The binder covers a face of β-sheet and its adjoining loops on a chalcone isomerase domain-containing protein from a Candidatus Competibacteraceae bacterium. This surface mixes charged side chains with nonpolar ones. All structures and binding outcomes here are computed, not measured.

Target sequence: MLDNVQLARNGEGVRKRFGMDIYEMAFYLSRATADAKQAIALPGPKQLRFVAQRRLGGGMLGTALLNGMRKNLPAGQEAFYLPYIGEIVKIFKTEPDIREGQTFRIDLLPNRGTHFYIDDKLKGKPIQASGFNEAVLGIWLGRRPVDVDLKRNLLAGAA

Starting nanobody: QVQLVESGGGLVQTGGSLRLSCAASGRTSSLRTMGWFRQAPGKEREFVSSIRLSGGSTFYANSVKGRFTISRDNAKNTVYLQMNSLKAEDTAVYYCAAHDRYPLDPDRAEAYAYWGQGTQVTVSS

Here is the predicted structure of the unmutated complex.
């Protein structure tokens, strides 16, 4: 249950880089969806859950989120979102590194914005900018996702 | 390839104690999580406990919290389940499970790639 909506796991996978497992994640929404654009556009709350497979530096995480979002924003939209992305970077710069095995999550709530949690504790203020939930999802589900195999696995629930 | 072998099951009276062991062999260097599930006759398999092999974080089903303790021996690739204050409801086949990563949901059986054959625990009044 999130925002009084029952969510289901749409898919799960592992972010890999240079042969190393970085984190495992799962994608949740209200209805199974195999198409990335349809998943992003589906009304209602969505959730991304993560478990770190190794220690993850906060500065590195912030930078990775910034780069992932910028790669997938349409031309001309970067300037609008940049201050909001800066709020994400600030959150991770002020937090301790994510430890091996530690969980974190992103709650993507319609009308209430993007919420970041580490160990189920809300970090920073929710980010309430039009289209920001969709921009965050673009990191993993956009045209230039961080990991192509991960994107496929996150969308495997409708298959 | 990882093999898991449980031991330590048996018959015990209500209120008694048992200690289960699960020894891992094969390609164990990649293991990150080990745990225990159980299945009583006519019931679905349910989560009991798990432990992260790095850092030692533990997880317990509500039905066993305070009575069961999971622990590990790093040198032997073995995890233990100390079961105290046993009840008739604890009667089940206990299965050891393991995985090469830290699962998002350690209480889901689907999160574990390797399974043992099980050991019977019977609690009589």

Numbering is sequential along each chain. At the outset, the binder's CDR3 lies across the strands, with Arg101 pairing with target Glu24 and Tyr102 hydrogen bonding to target Gln53 and Glu100. Each variant is built on, and compared with, the best design so far, called the parent sequence.

## Ser54 to Asn, Leu104 to Tyr, Arg108 to Trp

In CDR2, Ser54 only grazes target Glu100. In CDR3, Leu104 rests on target Glu24, Met25, Ala26, Arg49, Phe50 and Val51, while Arg108 sits near the like-charged target Arg9. This variant's affinity is estimated to be far lower than that of the parent sequence. No reliable pose emerges. The large rings may crowd the sheet, but no single swap can be blamed.

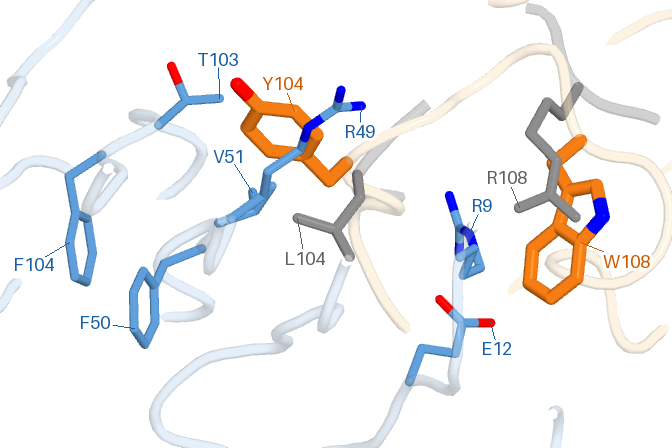
Leu104 to Tyr and Arg108 to Trp near target Arg9, Glu12 and Arg49 to Val51, with old side chains gray, new ones orange and target residues blue. The close-ups each come from a single predicted structure, whose polar contacts are dashed; some don't hold up in repeat predictions, and the text doesn't count them.

## Ser54 to Arg

This swap alone replaces the small serine skimming target Glu100. Predicted affinity improves, and Arg54 is carried forward. It forms a salt bridge with Glu100, probably because arginine brings both reach and opposite charge. Binder Arg101 also gains a salt bridge with target Asp21.

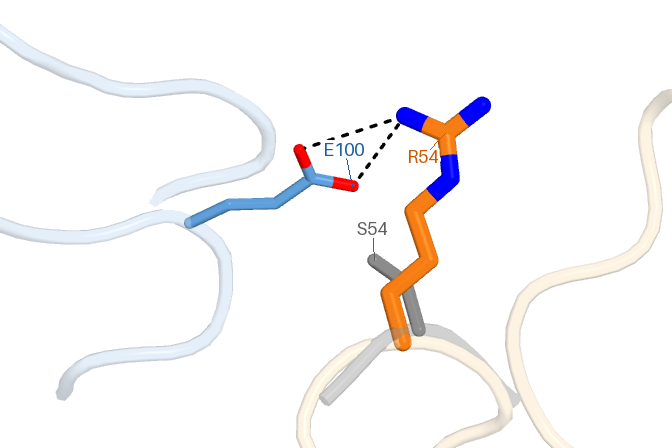
Ser54 to Arg beside target Glu100.

## Arg52 to Tyr

Arg52 in CDR2 lies against target Gly101 and hydrogen bonds to its backbone. Computed affinity is maintained after the swap, and the parent sequence stays. Tyrosine loses the hydrogen bond but still covers Gly101, suggesting that the bond is dispensable.

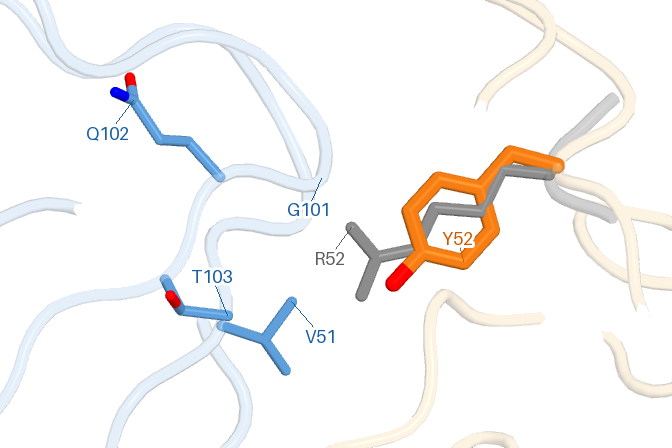
Arg52 to Tyr near target Val51, Gly101 and Gln102.

## Arg108 to Leu

In the parent sequence, Arg108 is close to target Arg9 but also forms a salt bridge with target Glu12. Leucine is predicted to diminish affinity and is dropped. It makes no lasting contact, so losing the bridge apparently costs more than relieving the repulsion saves.

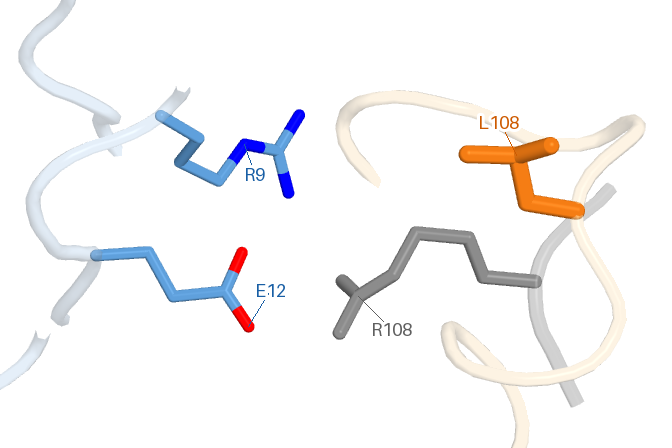
Arg108 to Leu near target Arg9 and Glu12.

## Gly55 to Leu

Gly55 in CDR2 has no stable contact with the target. Leucine here strengthens modelled binding and joins the parent sequence. It leans on target Glu100, plausibly adding buried surface that glycine cannot supply, although binder Leu104 loses touch with target Met25.

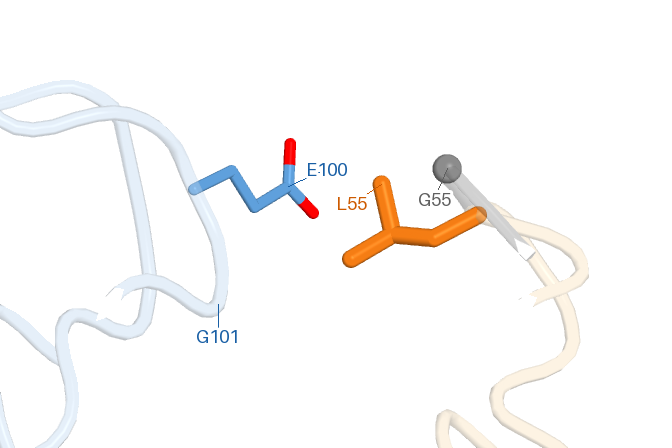
Gly55 to Leu beside target Glu100 and Gly101.

## Arg52 to Tyr, Leu104 to Ile, Ala111 to Lys

Arg52 contacts target Gly101, Leu104 covers target Ala26 and Arg49 to Val51, and Ala111 in CDR3 makes no steady contact. With all three swaps in place, predicted binding stays level, and none is adopted.

Tyr52 reaches target Val51, Ile104 adds a backbone hydrogen bond to target Glu24, and Lys111 pairs with target Glu12 and Glu24. Meanwhile, binder Arg101 loses its own bridge to Glu24, so gains and losses may cancel.

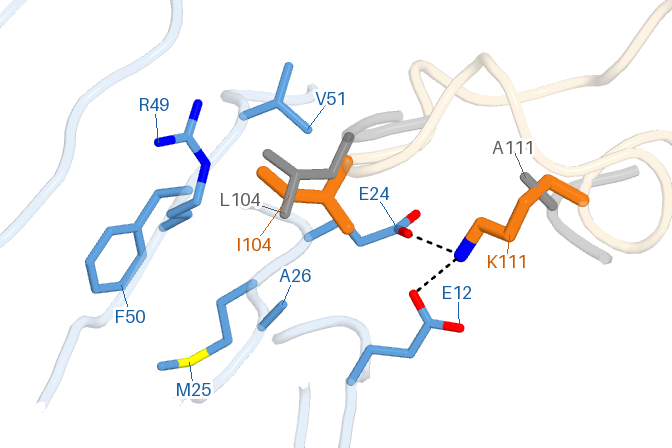
Leu104 to Ile and Ala111 to Lys near target Glu12, Glu24, Ala26 and Arg49 to Val51.

## Leu104 to Ile

Here only the leucine over target Ala26 and Arg49 to Val51 changes. The variant's estimated affinity is close to that of the parent sequence, which is retained. Isoleucine also touches target Glu24 and Met25, and binder Asp105 hydrogen bonds to target Tyr28. However, Arg32 in CDR1 loses a salt bridge to target Glu100, perhaps offsetting these additions.

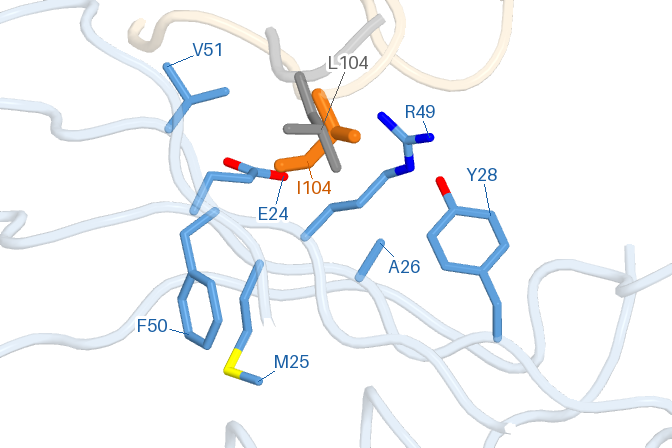
Leu104 to Ile against target Glu24 to Ala26 and Arg49 to Val51.

## Asp105 to Ser

Asp105 in CDR3 forms a salt bridge with target Arg9. Serine conserves predicted affinity and is not adopted here. It hydrogen bonds to Arg9, and binder Leu104 regains target Met25. A small polar group seems sufficient, even without a charge.

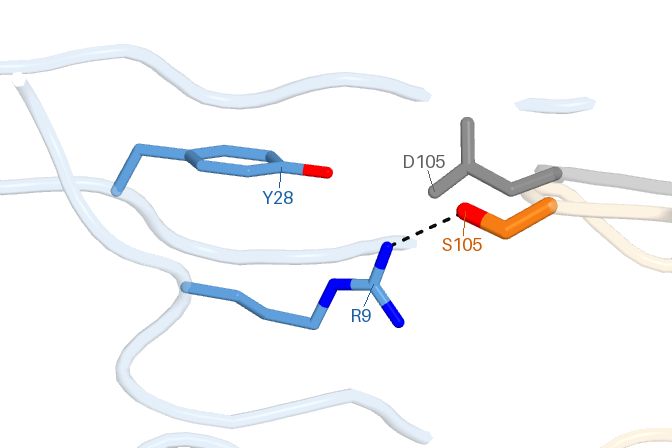
Asp105 to Ser near target Arg9 and Tyr28.

## Ala111 to Lys

Ala111, which has no steady target contact, is now swapped on its own. Computed affinity decreases, so alanine stays. Lysine bridges to target Glu12 and Glu24, but binder Arg101 loses its Glu24 bridge and Arg52 no longer rests on target Gly101. Despite small gains at binder Leu55 and Leu104, the lysine may mostly be competing for an acid that already has a partner.

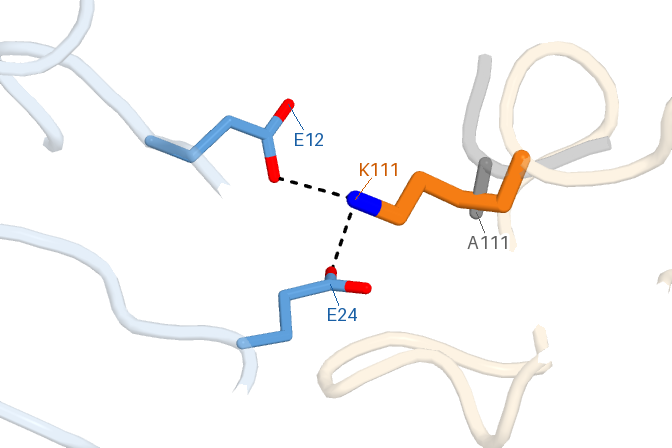
Ala111 to Lys near target Glu12 and Glu24.

## Arg52 to Tyr, Leu104 to Ile, Asp105 to Ser

Arg52 contacts target Gly101, Leu104 sits on the sheet around target Ala26 and Val51, and Asp105 pairs with target Arg9. Together the swaps are predicted to enhance affinity, and all three are carried forward.

Tyr52 covers target Val51 and Gly101, and binder Tyr102 also reaches Val51. Ile104 extends to target Glu12, Glu24 and Met25, with a backbone hydrogen bond to Glu24. Ser105 hydrogen bonds to target Arg9 and Glu12. Each swap was neutral alone, so they may cooperate: removing the aspartate's charge could let the loop settle nearer Glu12.

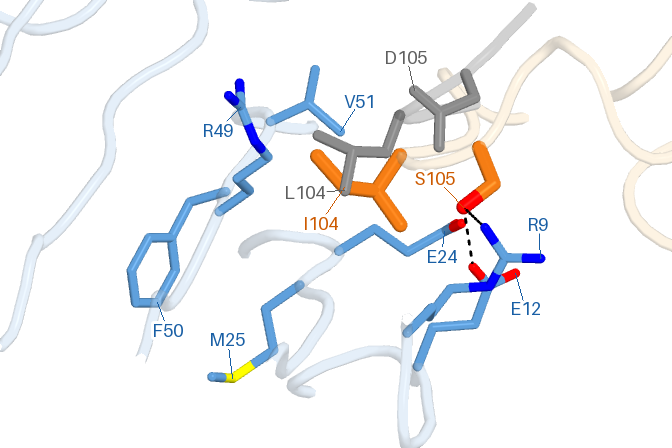
Leu104 to Ile and Asp105 to Ser near target Arg9, Glu12, Glu24 and Arg49 to Val51.

## Ala111 to Lys in the new parent sequence

Ala111 still makes no lasting contact. Lysine leaves modelled binding as it is and is not kept. It again pairs with target Glu12 and Glu24 while binder Arg101 loses Glu24, which looks like an exchange of partners with no net benefit.

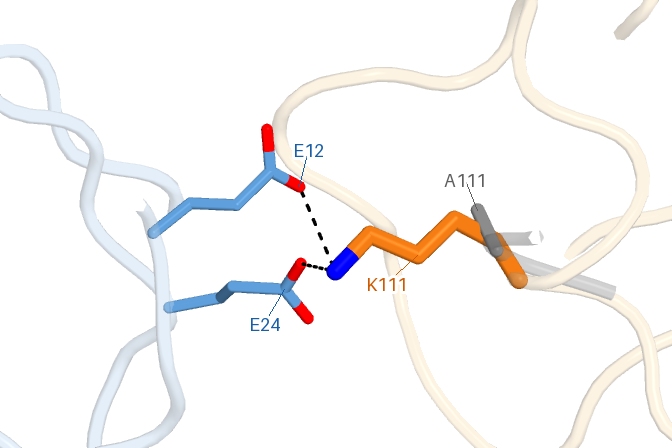
Ala111 to Lys beside target Glu12 and Glu24.

## Ile104 to Leu

Ile104 spans both strands around target Ala26 and Val51, touches target Glu12 and hydrogen bonds to target Glu24. With leucine restored, predicted binding falls, so isoleucine stays. Leucine keeps most of the packing but loses Glu12 and the hydrogen bond. Both binder tyrosines, 52 and 102, leave Val51, and Ser105 loses Glu12. Isoleucine's branching near the backbone may position the loop for these neighbors, an advantage absent alongside Arg52 and Asp105.

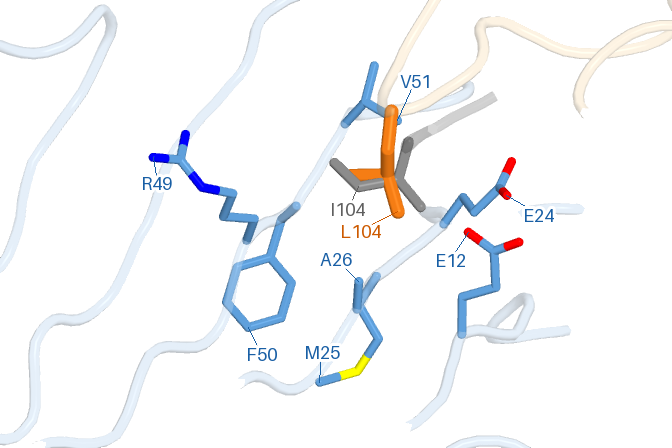
Ile104 to Leu against target Glu12, Glu24 to Ala26 and Arg49 to Val51.

## Leu31 to Ile, Leu53 to Trp, Ala111 to Lys

None of these residues, in CDR1, CDR2 and CDR3 respectively, steadily touches the target. Estimated affinity is close to that of the parent sequence, which stands. Ile31 and Trp53 find no partners, and binder Tyr52 slips off target Gly101. Lys111 bridges to target Glu12 and Glu24, again apparently at the expense of binder Arg101.

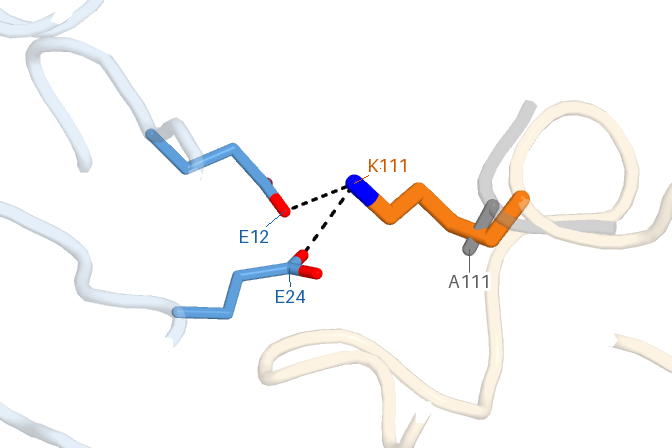
Ala111 to Lys with target Glu12 and Glu24.

## Tyr112 to Phe

Tyr112 in CDR3 has no stable target contact. Removing its hydroxyl conserves computed affinity, and the swap is not taken up. Phenylalanine makes no contact either, as expected for a position outside the interface.

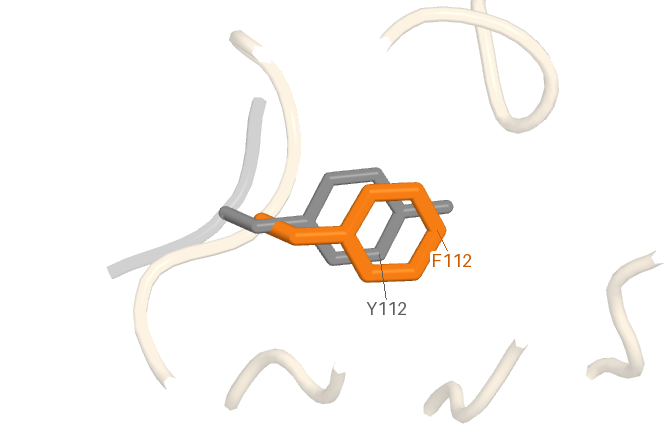
Tyr112 to Phe, with no target residue near enough to draw.

## Ser105 to Tyr

Ser105 hydrogen bonds to target Arg9 and Glu12. Predicted affinity decreases sharply with tyrosine, so serine remains. The new residue instead lies against target Arg49 and hydrogen bonds to it. Binder Arg32, Tyr52 and Leu55 lose contacts with target Glu100, Val51 and Gly101 respectively, suggesting that the bulky ring shifts the whole binder.

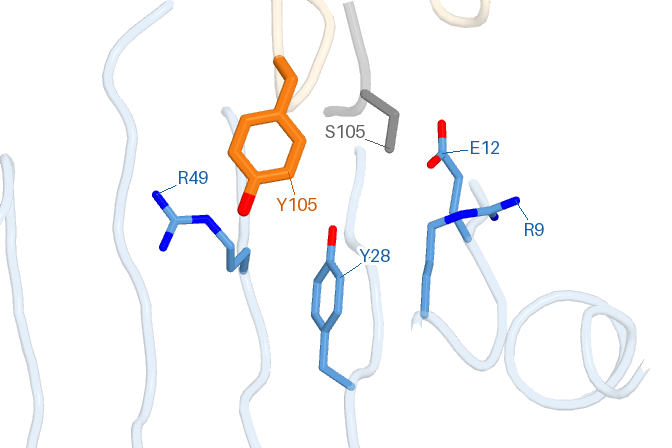
Ser105 to Tyr near target Arg9, Glu12, Tyr28 and Arg49.

## Ile104 to Tyr

Ile104 lies at the center of the covered sheet, over target Glu24 to Ala26 and Arg49 to Val51. Tyrosine is predicted to diminish affinity greatly and is discarded. No dependable pose is found, as in the earlier variant containing Tyr104. The ring is probably too large for this spot.

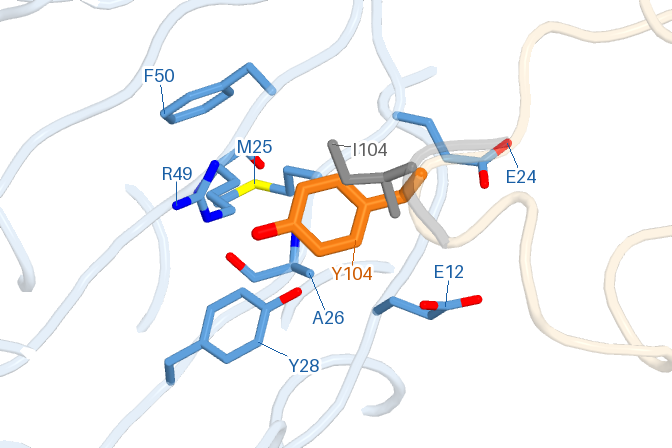
Ile104 to Tyr, laid onto the earlier design's pose, near target Glu24 to Ala26, Tyr28, Arg49 and Phe50.

## What the target wants

The best design carries Tyr52, Arg54, Leu55, Ile104 and Ser105. It has a confidently modelled interface and is predicted to bind far better than the starting nanobody.

Final sequence: QVQLVESGGGLVQTGGSLRLSCAASGRTSSLRTMGWFRQAPGKEREFVSSIYLRLGSTFYANSVKGRFTISRDNAKNTVYLQMNSLKAEDTAVYYCAAHDRYPISPDRAEAYAYWGQGTQVTVSS

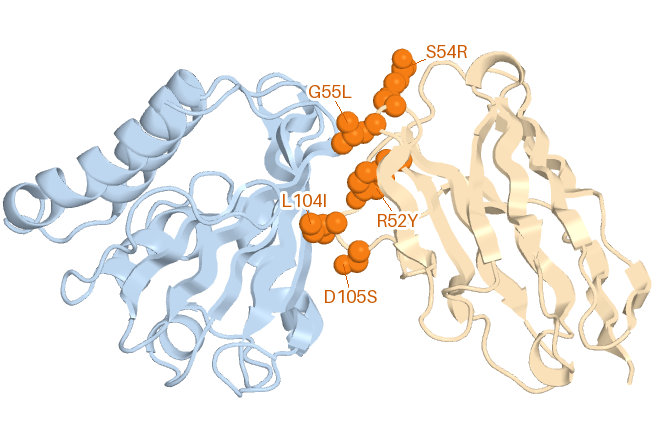
The final complex, with the target pale blue, the binder pale orange and side chains that differ from the start as orange spheres.

On the sheet, the predictions favor a compact aliphatic residue at binder position 104 and a small polar one at 105, facing target Arg9 and Glu12. Isoleucine and serine do best together with Tyr52, which covers target Val51 and Gly101. Binder Tyr102, never varied, links Val51 and Gln53 to the target's Glu100 loop.

Around this core, the models favor arginines facing acids: binder Arg101 with target Asp21 and Glu24, Arg108 with target Glu12, and Arg32 with target Glu100. Arg54 helps when introduced, although its Glu100 bridge is not among the final contacts. Leu55 supplies nonpolar bulk, ending up against target Gly101 and Gln102.

The predictions argue against tyrosine at binder position 104 or 105 and against trading Arg108 for leucine. Lysine at 111 is neutral at best, and the swaps tried at 31, 53 and 112, away from the target, bring no evident gain.